Substitutions in a minibinder against an N-acetyltransferase domain-containing protein

The target was an N-acetyltransferase domain-containing protein.

Target sequence: MFILSRLDSVPPESFQNQIRELVIHNVGDLSSVAITANNPLYPLYQYGVGMEVHQYLQALDGTRGLAVALTLALDAEAPDQLLGFALSLPAEDDEQACALAFLAVRESHRRQGIARALLGDLQARHACVELNAFANQVPWFEAMGMQVVAANGPQVLMSSTGQASGALIGRLDIAPIYQTAEVMQIHTYLLNQQGEDAMIEAEQMRDERLDELAVQAKECVRQRKTVH

Starting binder sequence: MIELRLKEGDKEFVITAEEEAEYFLFYVVLIRFIFPDGNFLTLEELKERGAEVEEYIDEDGNEVLDVKYGNKIARLKRIKD

This is the structural model for those sequences.
Amino acid sequence: MFILSRLDSVPPESFQNQIRELVIHNVGDLSSVAITANNPLYPLYQYGVGMEVHQYLQALDGTRGLAVALTLALDAEAPDQLLGFALSLPAEDDEQACALAFLAVRESHRRQGIARALLGDLQARHACVELNAFANQVPWFEAMGMQVVAANGPQVLMSSTGQASGALIGRLDIAPIYQTAEVMQIHTYLLNQQGEDAMIEAEQMRDERLDELAVQAKECVRQRKTVH
Amino acid sequence: MIELRLKEGDKEFVITAEEEAEYFLFYVVLIRFIFPDGNFLTLEELKERGAEVEEYIDEDGNEVLDVKYGNKIARLKRIKD
Repeated sequence: MFILSRLDSVPPESFQNQIRELVIHNVGDLSSVAITANNPLYPLYQYGVGMEVHQYLQALDGTRGLAVALTLALDAEAPDQLLGFALSLPAEDDEQACALAFLAVRESHRRQGIARALLGDLQARHACVELNAFANQVPWFEAMGMQVVAANGPQVLMSSTGQASGALIGRLDIAPIYQTAEVMQIHTYLLNQQGEDAMIEAEQMRDERLDELAVQAKECVRQRKTVH
Repeated sequence: MIELRLKEGDKEFVITAEEEAEYFLFYVVLIRFIFPDGNFLTLEELKERGAEVEEYIDEDGNEVLDVKYGNKIARLKRIKD
């Protein structure tokens, strides 16, 4: 059994660590880059997405100029154990609009209604919830009441109203994360371990997957729009 | 400060960062160094795969994680001021 806990501030370090662990474990599902674990670049994107989430968590104290909300799913019998979380970005000009930025559930506890509960909590609080999903995830979100709006690169923009909200939703600019000394050190390490040819191939694999996902996203939207 | 030191035979690589949150992020680099096909692994899963895992406080008060597997040695350290 699980319980939901909404947080108004930066979570205790133990929960921050468990959130980062979930993110690092699930980077391919959580990042629009859609990197796979068999790609040599995977650790670099684990770092980048992990750091993105870290910066959103630090913004919960209200000092970073971003509106961020966090809901945890906890084990009811061991409430220090994180089972999943939802990180959302409420609109600054409309409390009834928000973006779901990250939704993750521990692999051992999937198919127990945790993700449904986390999304449902947002839908109960906001008339318009927006999110981006890969095409293969769209049917699940449709079952939860989300509607397809448009293709968005490798993903599909969905909303609970069927339209983009038009609200002012502040998002972290992630480009600076990938321009840090830490990313350069990780990249240099990977280059030395893998060699130049393997790294070029890894970039090509990443780009080809993104192109495939973009085609799938456009097809997904087209099928929903042309049938009705 | 967070320091990740990776050694395989004569080759050594050192990666550093200033923020405490970097510890878990450098841990994923450690995992892939020890087990190149690894995704995220817990310390227990590292041991189950045959790595030697040791956590301790060093003489300067720094928290240290040492992981050894074959000729690979990784050290992830939280360095105090």

All structures and outcomes described here are predictions from a structural model, plausible but not verified by measurement.

1. The substitution I15K was made in the binder's second strand, where I15 rested against target Q185. The variant's predicted affinity was far lower than that of the starting design, which remained the baseline. It could not be placed on the target with confidence, so the contacts of K15 were unknown. A likely explanation was the cost of putting a charge in a partly buried site suited to a hydrophobic side chain.

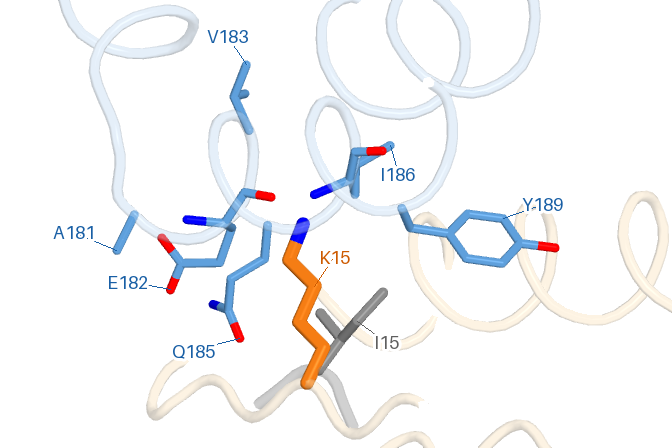
Binder I15K laid onto the baseline's pose near target E182, Q185, I186 and Y189, with the old side chain gray, the new one orange and target residues blue. Throughout, dashed lines are the polar contacts of just the one model drawn; the discussion ignores those that don't recur across predictions.

2. The binder was changed by F24M in its first helix, where F24 touched target N17 and E21. No net effect on binding was predicted, and the baseline stood. M24 lay against target I24 instead, so the new hydrophobic contact may have roughly repaid the loss of those made by the ring.

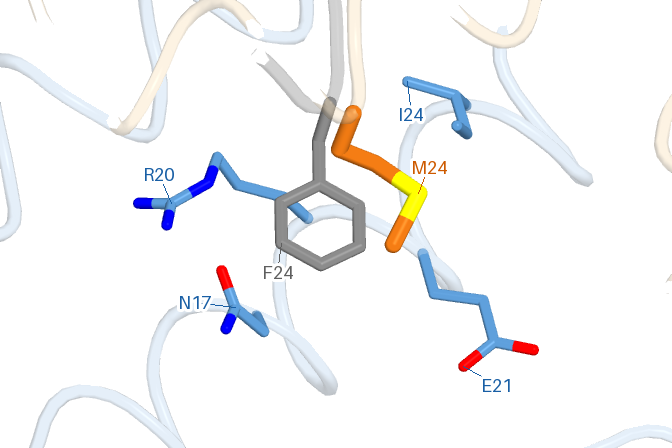
Binder F24M beside target N17, R20, E21 and I24.

3. This variant combined I15K with E18R. Binder I15 contacted target Q185, while E18, in a binder loop, only grazed target E182. The modelled interaction lost much of the baseline's strength, and neither substitution was kept. No reliable binding arrangement emerged. Since I15K had done the same alone, it could account for the loss; E18R did not rescue it, and its own effect remained unknown.

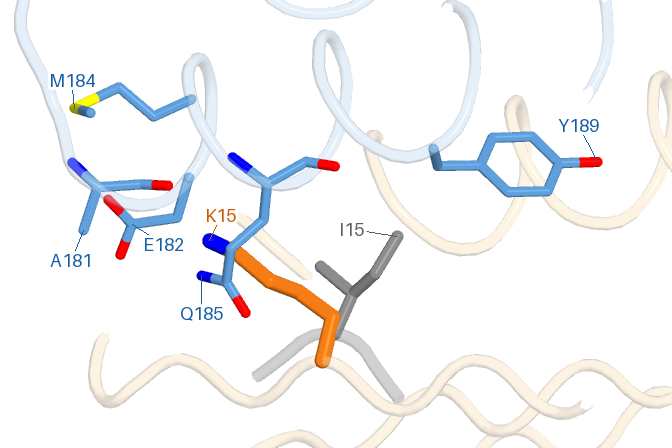
Binder I15K from the double variant, laid onto the baseline's pose near target E182, M184, Q185 and Y189.

4. F24W enlarged the binder ring that lay against target N17 and E21. Predicted affinity matched the baseline, and F24 stayed. W24 retained only the contact with target N17, and binder A21 parted from target H54. The extra aromatic surface apparently found nothing useful to cover.

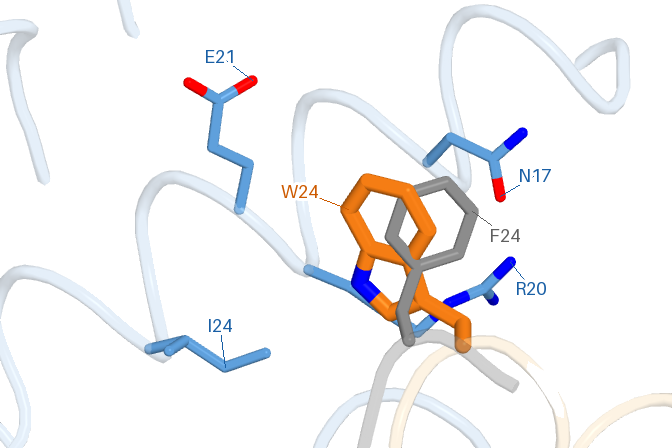
Binder F24W beside target N17, R20, E21 and I24.

5. F26M replaced a ring in the binder's first helix that only brushed target Y47 and E182. Computed affinity was higher than the baseline's, and this variant became the new baseline. M26 packed against target Y47, while binder I15 gained contact with target I186 and binder E22 with target E182. The flexible methionine probably fitted against the tyrosine more easily than the rigid ring, letting nearby residues settle closer.

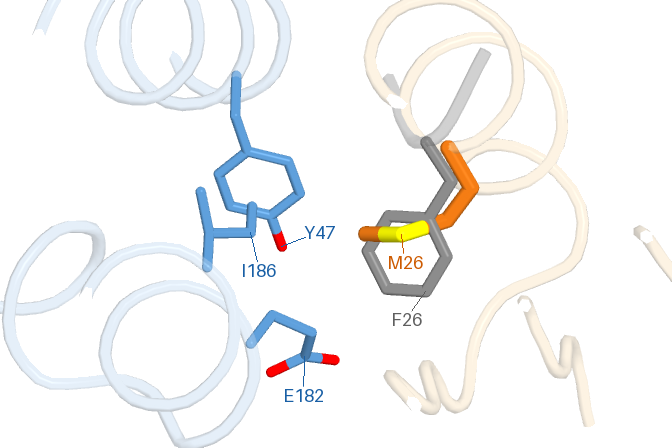
Binder F26M with target Y47, E182 and I186.

6. The binder was changed by V14Q in the second strand, where V14 made only glancing contact with target Q185. Modelled binding was essentially unchanged, and the substitution was not carried forward. Q14 made the same marginal contact, suggesting that this side chain, unlike its neighbour I15, lay largely outside the interface.

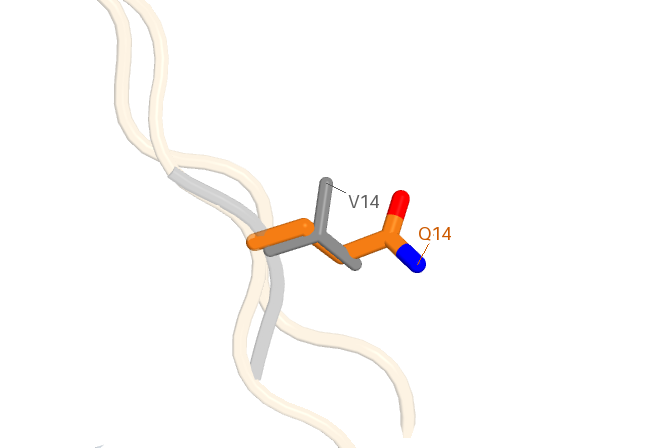
Binder V14Q, with no target residue near enough to be drawn.

7. F40M altered a binder loop residue that covered target E21, I24 and H25. The predicted interaction kept the strength of the baseline, which was retained. M40 still reached target E21 and I24 but no longer H25. A flexible hydrophobic chain seemed able to do most of the ring's work.

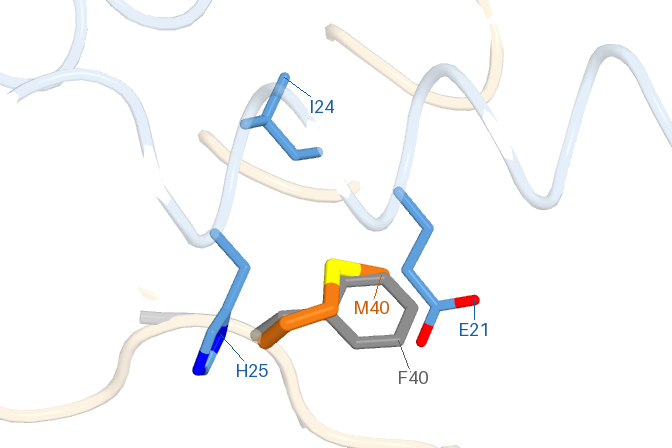
Binder F40M with target E21, I24 and H25.

8. F24R placed a positive charge where binder F24, in the current baseline, touched target R20 and E21. Expected affinity decreased relative to the baseline, and the variant was set aside. R24 lay against target E21 and formed a salt bridge with it, but the contact with target R20 was gone. The ion pair may have been too little compensation for stripping water from the arginine and bringing it near another positive charge.

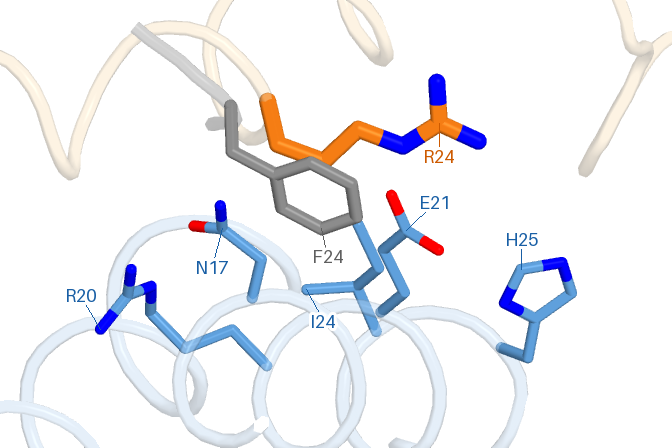
Binder R24 from the F24R substitution among target N17, R20, E21, I24 and H25.

9. F24L put a smaller, branched side chain in place of the same binder ring, which rested on target R20 and E21. Predicted affinity was higher, and F24L joined F26M in the baseline. L24 kept those contacts and added target I24. The backbone of binder A21 gained a hydrogen bond to target R20, binder R32 gained one to the backbone of target N39, and binder N39 packed against target Y42. Leucine probably suited the site because it reached the isoleucine while still covering the nonpolar stems of the charged residues, which methionine, tryptophan and arginine had not managed.

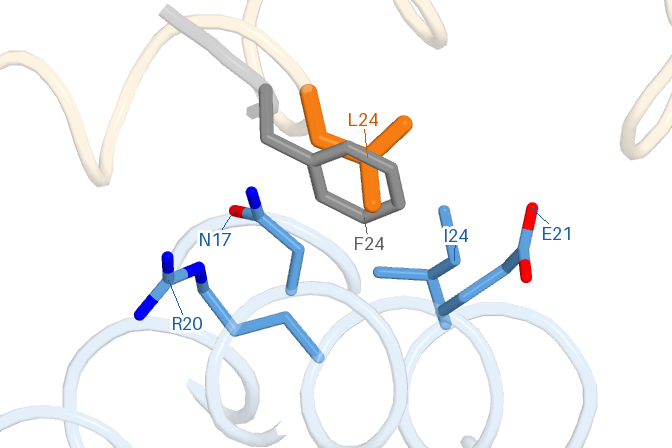
Binder F24L beside target N17, R20, E21 and I24.

10. The binder was changed by L25K and N39D together. L25, in the first helix, sat against target Y47, G50 and M51; binder N39, in a loop, touched target Y42 and hydrogen-bonded to target Q46. Severe impairment of binding was predicted, and both substitutions were discarded. The variant had no dependable pose from which to read contacts. Lysine on a hydrophobic patch was a plausible cause, but aspartate also added a charge and removed a hydrogen-bond donor, and the effects could not be separated.

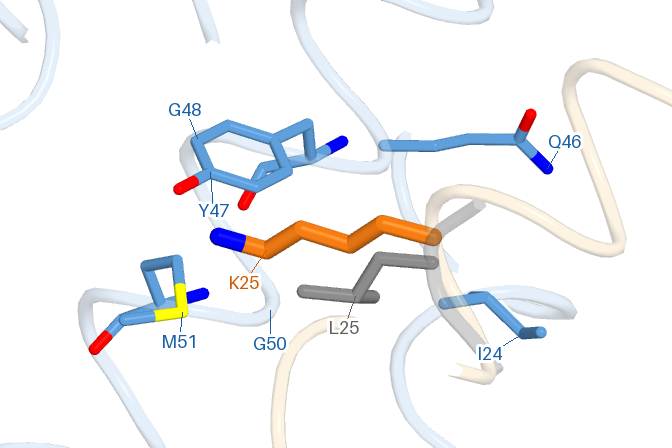
Binder L25K laid onto the baseline's pose near target I24, Q46, Y47, G50 and M51.

11. L24V and V29A shortened side chains in the binder's first helix. L24 contacted target R20, E21 and I24, and V29 contacted target I186 and Y189. The computed interaction was far weaker than that of the baseline, which stayed in place. The variant's position on the target was too uncertain to assign contacts. Loss of hydrophobic packing probably contributed, although either substitution might have caused most of the damage.

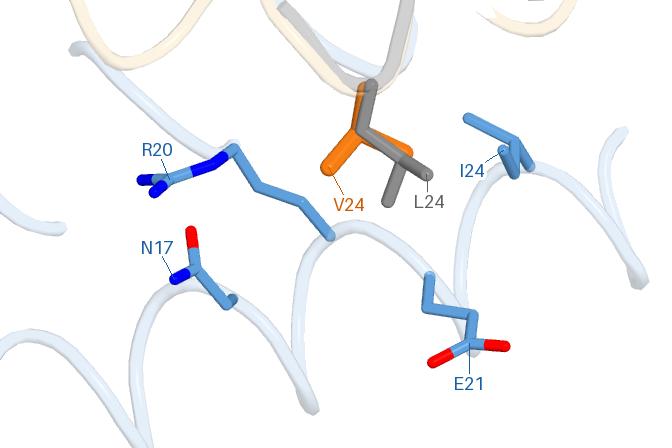
Binder L24V with target N17, R20, E21 and I24.

12. V29I added a carbon to the binder side chain facing target I186 and Y189. Predicted affinity increased relative to the baseline, and the substitution was carried forward. I29 had the same partners and presumably filled the space beside them more completely. The gain came despite the loss of packing between binder V28 and target Q46 and between binder N39 and target Y42, and of the hydrogen bond from binder R32 to the backbone of target N39.

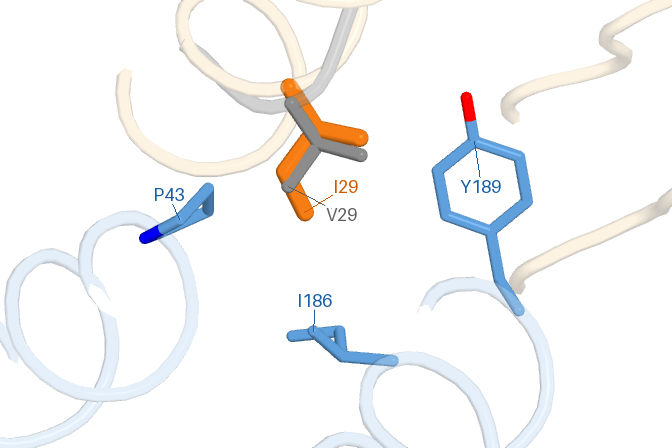
Binder V29I with target P43, I186 and Y189.

13. I15L moved the branch point of a binder side chain that by now touched target Q185, I186 and Y189. Modelled affinity was lower than the baseline's, so I15 was retained. L15 kept target Q185 and I186 but lost Y189, and binder F13, L25 and M26 parted from target T188, G50 and Y47, respectively. Taken with I15K, this suggested that shape mattered here as well as hydrophobicity. Isoleucine branches close to the backbone, which suits a strand and may have helped hold the surrounding interface in place.

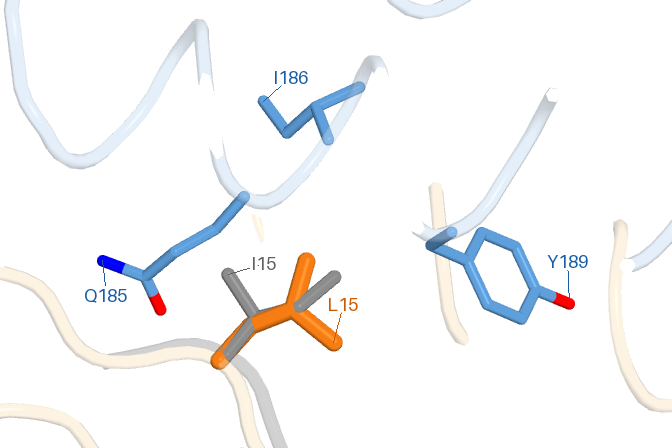
Binder I15L with target Q185, I186 and Y189.

14. The binder was changed by N39L, at a loop residue that now only skimmed target Y42 and Q46. The prediction showed no net effect on binding, and the baseline was unchanged. L39 touched target A37 instead, apparently exchanging one minor peripheral interaction for another.

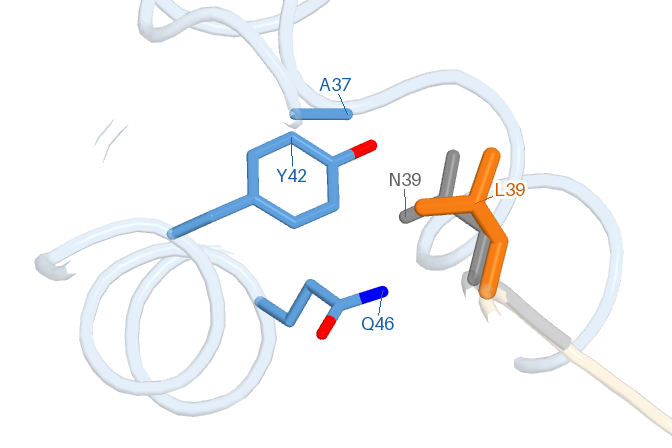
Binder N39L with target A37, Y42 and Q46.

15. E19Q removed the charge from a residue in the binder's first helix that hydrogen-bonded to target H54. The interaction was expected to keep the baseline's strength, and E19 stayed. Q19 preserved the hydrogen bond, although binder F13 lost contact with target T188 and binder L25 with target G50. A neutral polar partner therefore seemed to serve the histidine about as well as a charged one.

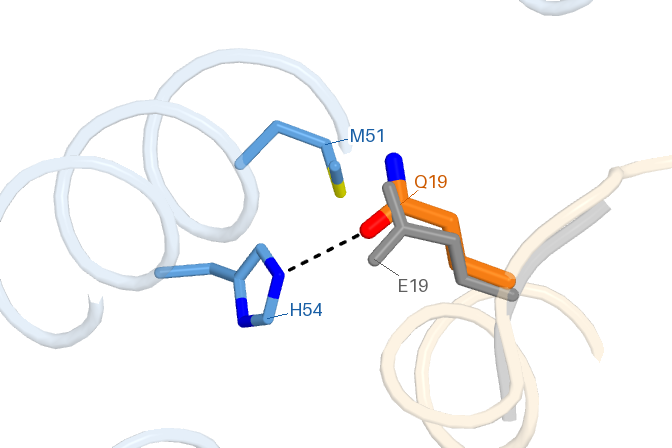
Binder E19Q with target M51 and H54.

16. F40Y was paired with L76M. Binder F40 lay against target E21, I24 and H25, whereas L76, in the binder's fifth strand, had no persistent contact with the target. Computed affinity increased relative to the baseline, and both substitutions were adopted. Y40 kept the old ring's partners, and M76 likewise remained out of steady contact. The tyrosine hydroxyl may have suited this partly polar patch, or methionine may have adjusted the binder's fold. The contacts did not explain the gain, and neither substitution was tested alone.

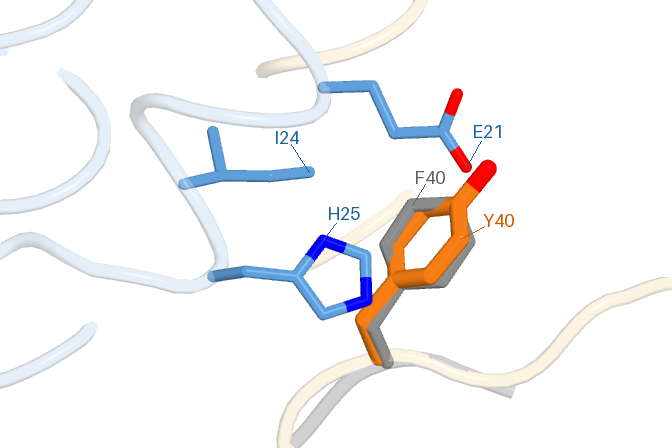
Binder F40Y with target E21, I24 and H25.

17. R32P replaced an arginine in the binder's first helix that hydrogen-bonded to the backbone of target A37 and lay along target Y42 and P43. Predicted affinity was higher than the baseline's, and the substitution was kept. P32 made no lasting target contact, and the binder shifted on the target. Binder E20 gained packing against target M51 and H54, and binder A21 against target Y47. Binder I15 drew away from target I186 and Y189, and binder T16 lost a hydrogen bond to target Q185, though its backbone still made one. Proline restricts the backbone and tends to interrupt a helix; this, or the release of the arginine's contacts, may have allowed a better overall fit.

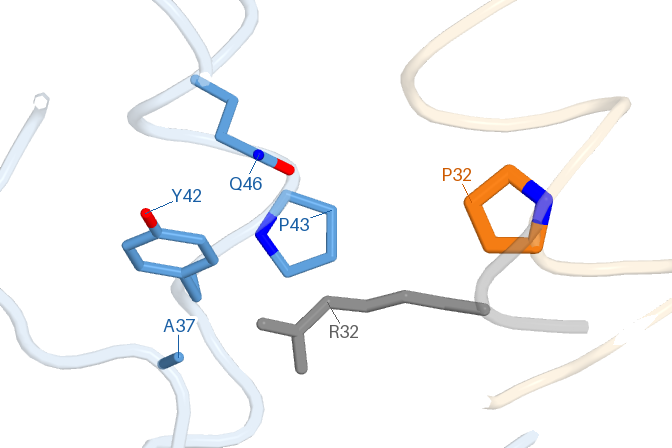
Binder R32P with target A37, Y42, P43 and Q46.

The best design was this last variant, carrying F24L, F26M, V29I, R32P, F40Y and L76M. It was predicted to bind far better than the starting design, and its interface was modelled with confidence.

Final binder sequence: MIELRLKEGDKEFVITAEEEAEYLLMYVILIPFIFPDGNYLTLEELKERGAEVEEYIDEDGNEVLDVKYGNKIARMKRIKD

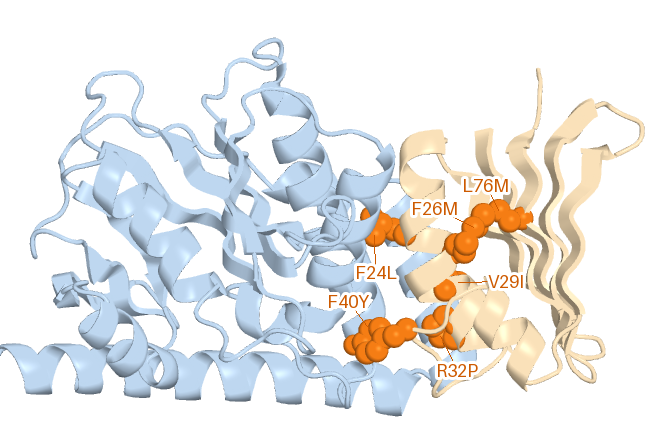
The whole final complex, with the target pale blue, the binder pale orange and the side chains that differ from the start as orange spheres.

In the final model, the binder's first helix carried most of the interface. After the shift, binder L24 lay against target R20, Y47, G50 and M51, largely taking over the patch once held by binder L25, which now met target I186. Binder V28 covered target I24, P43 and Q46, and binder I29 met target I186 and Y189. Binder E20 hydrogen-bonded to target H54, and binder Y23 to the backbone of target N17. Alongside the helix, binder L6, F13, I15 and A17 lined the target stretch from E182 to Y189, supported by backbone hydrogen bonds from binder T16 and E18, while binder Y40 rested on target H25.

For this target, the predictions favored well-fitted aliphatic side chains on the binder: isoleucine at 15 and 29, leucine at 24 and methionine at 26. They also favored proline at 32, probably for its effect on the pose, and tyrosine at 40 together with methionine at 76. The single substitutions tried at binder positions 14, 19 and 39 made little difference. The predictions argued against lysine or even leucine at 15, arginine at 24 despite its salt bridge, charges introduced together at 25 and 39, and shortening the side chains at 24 and 29 at once.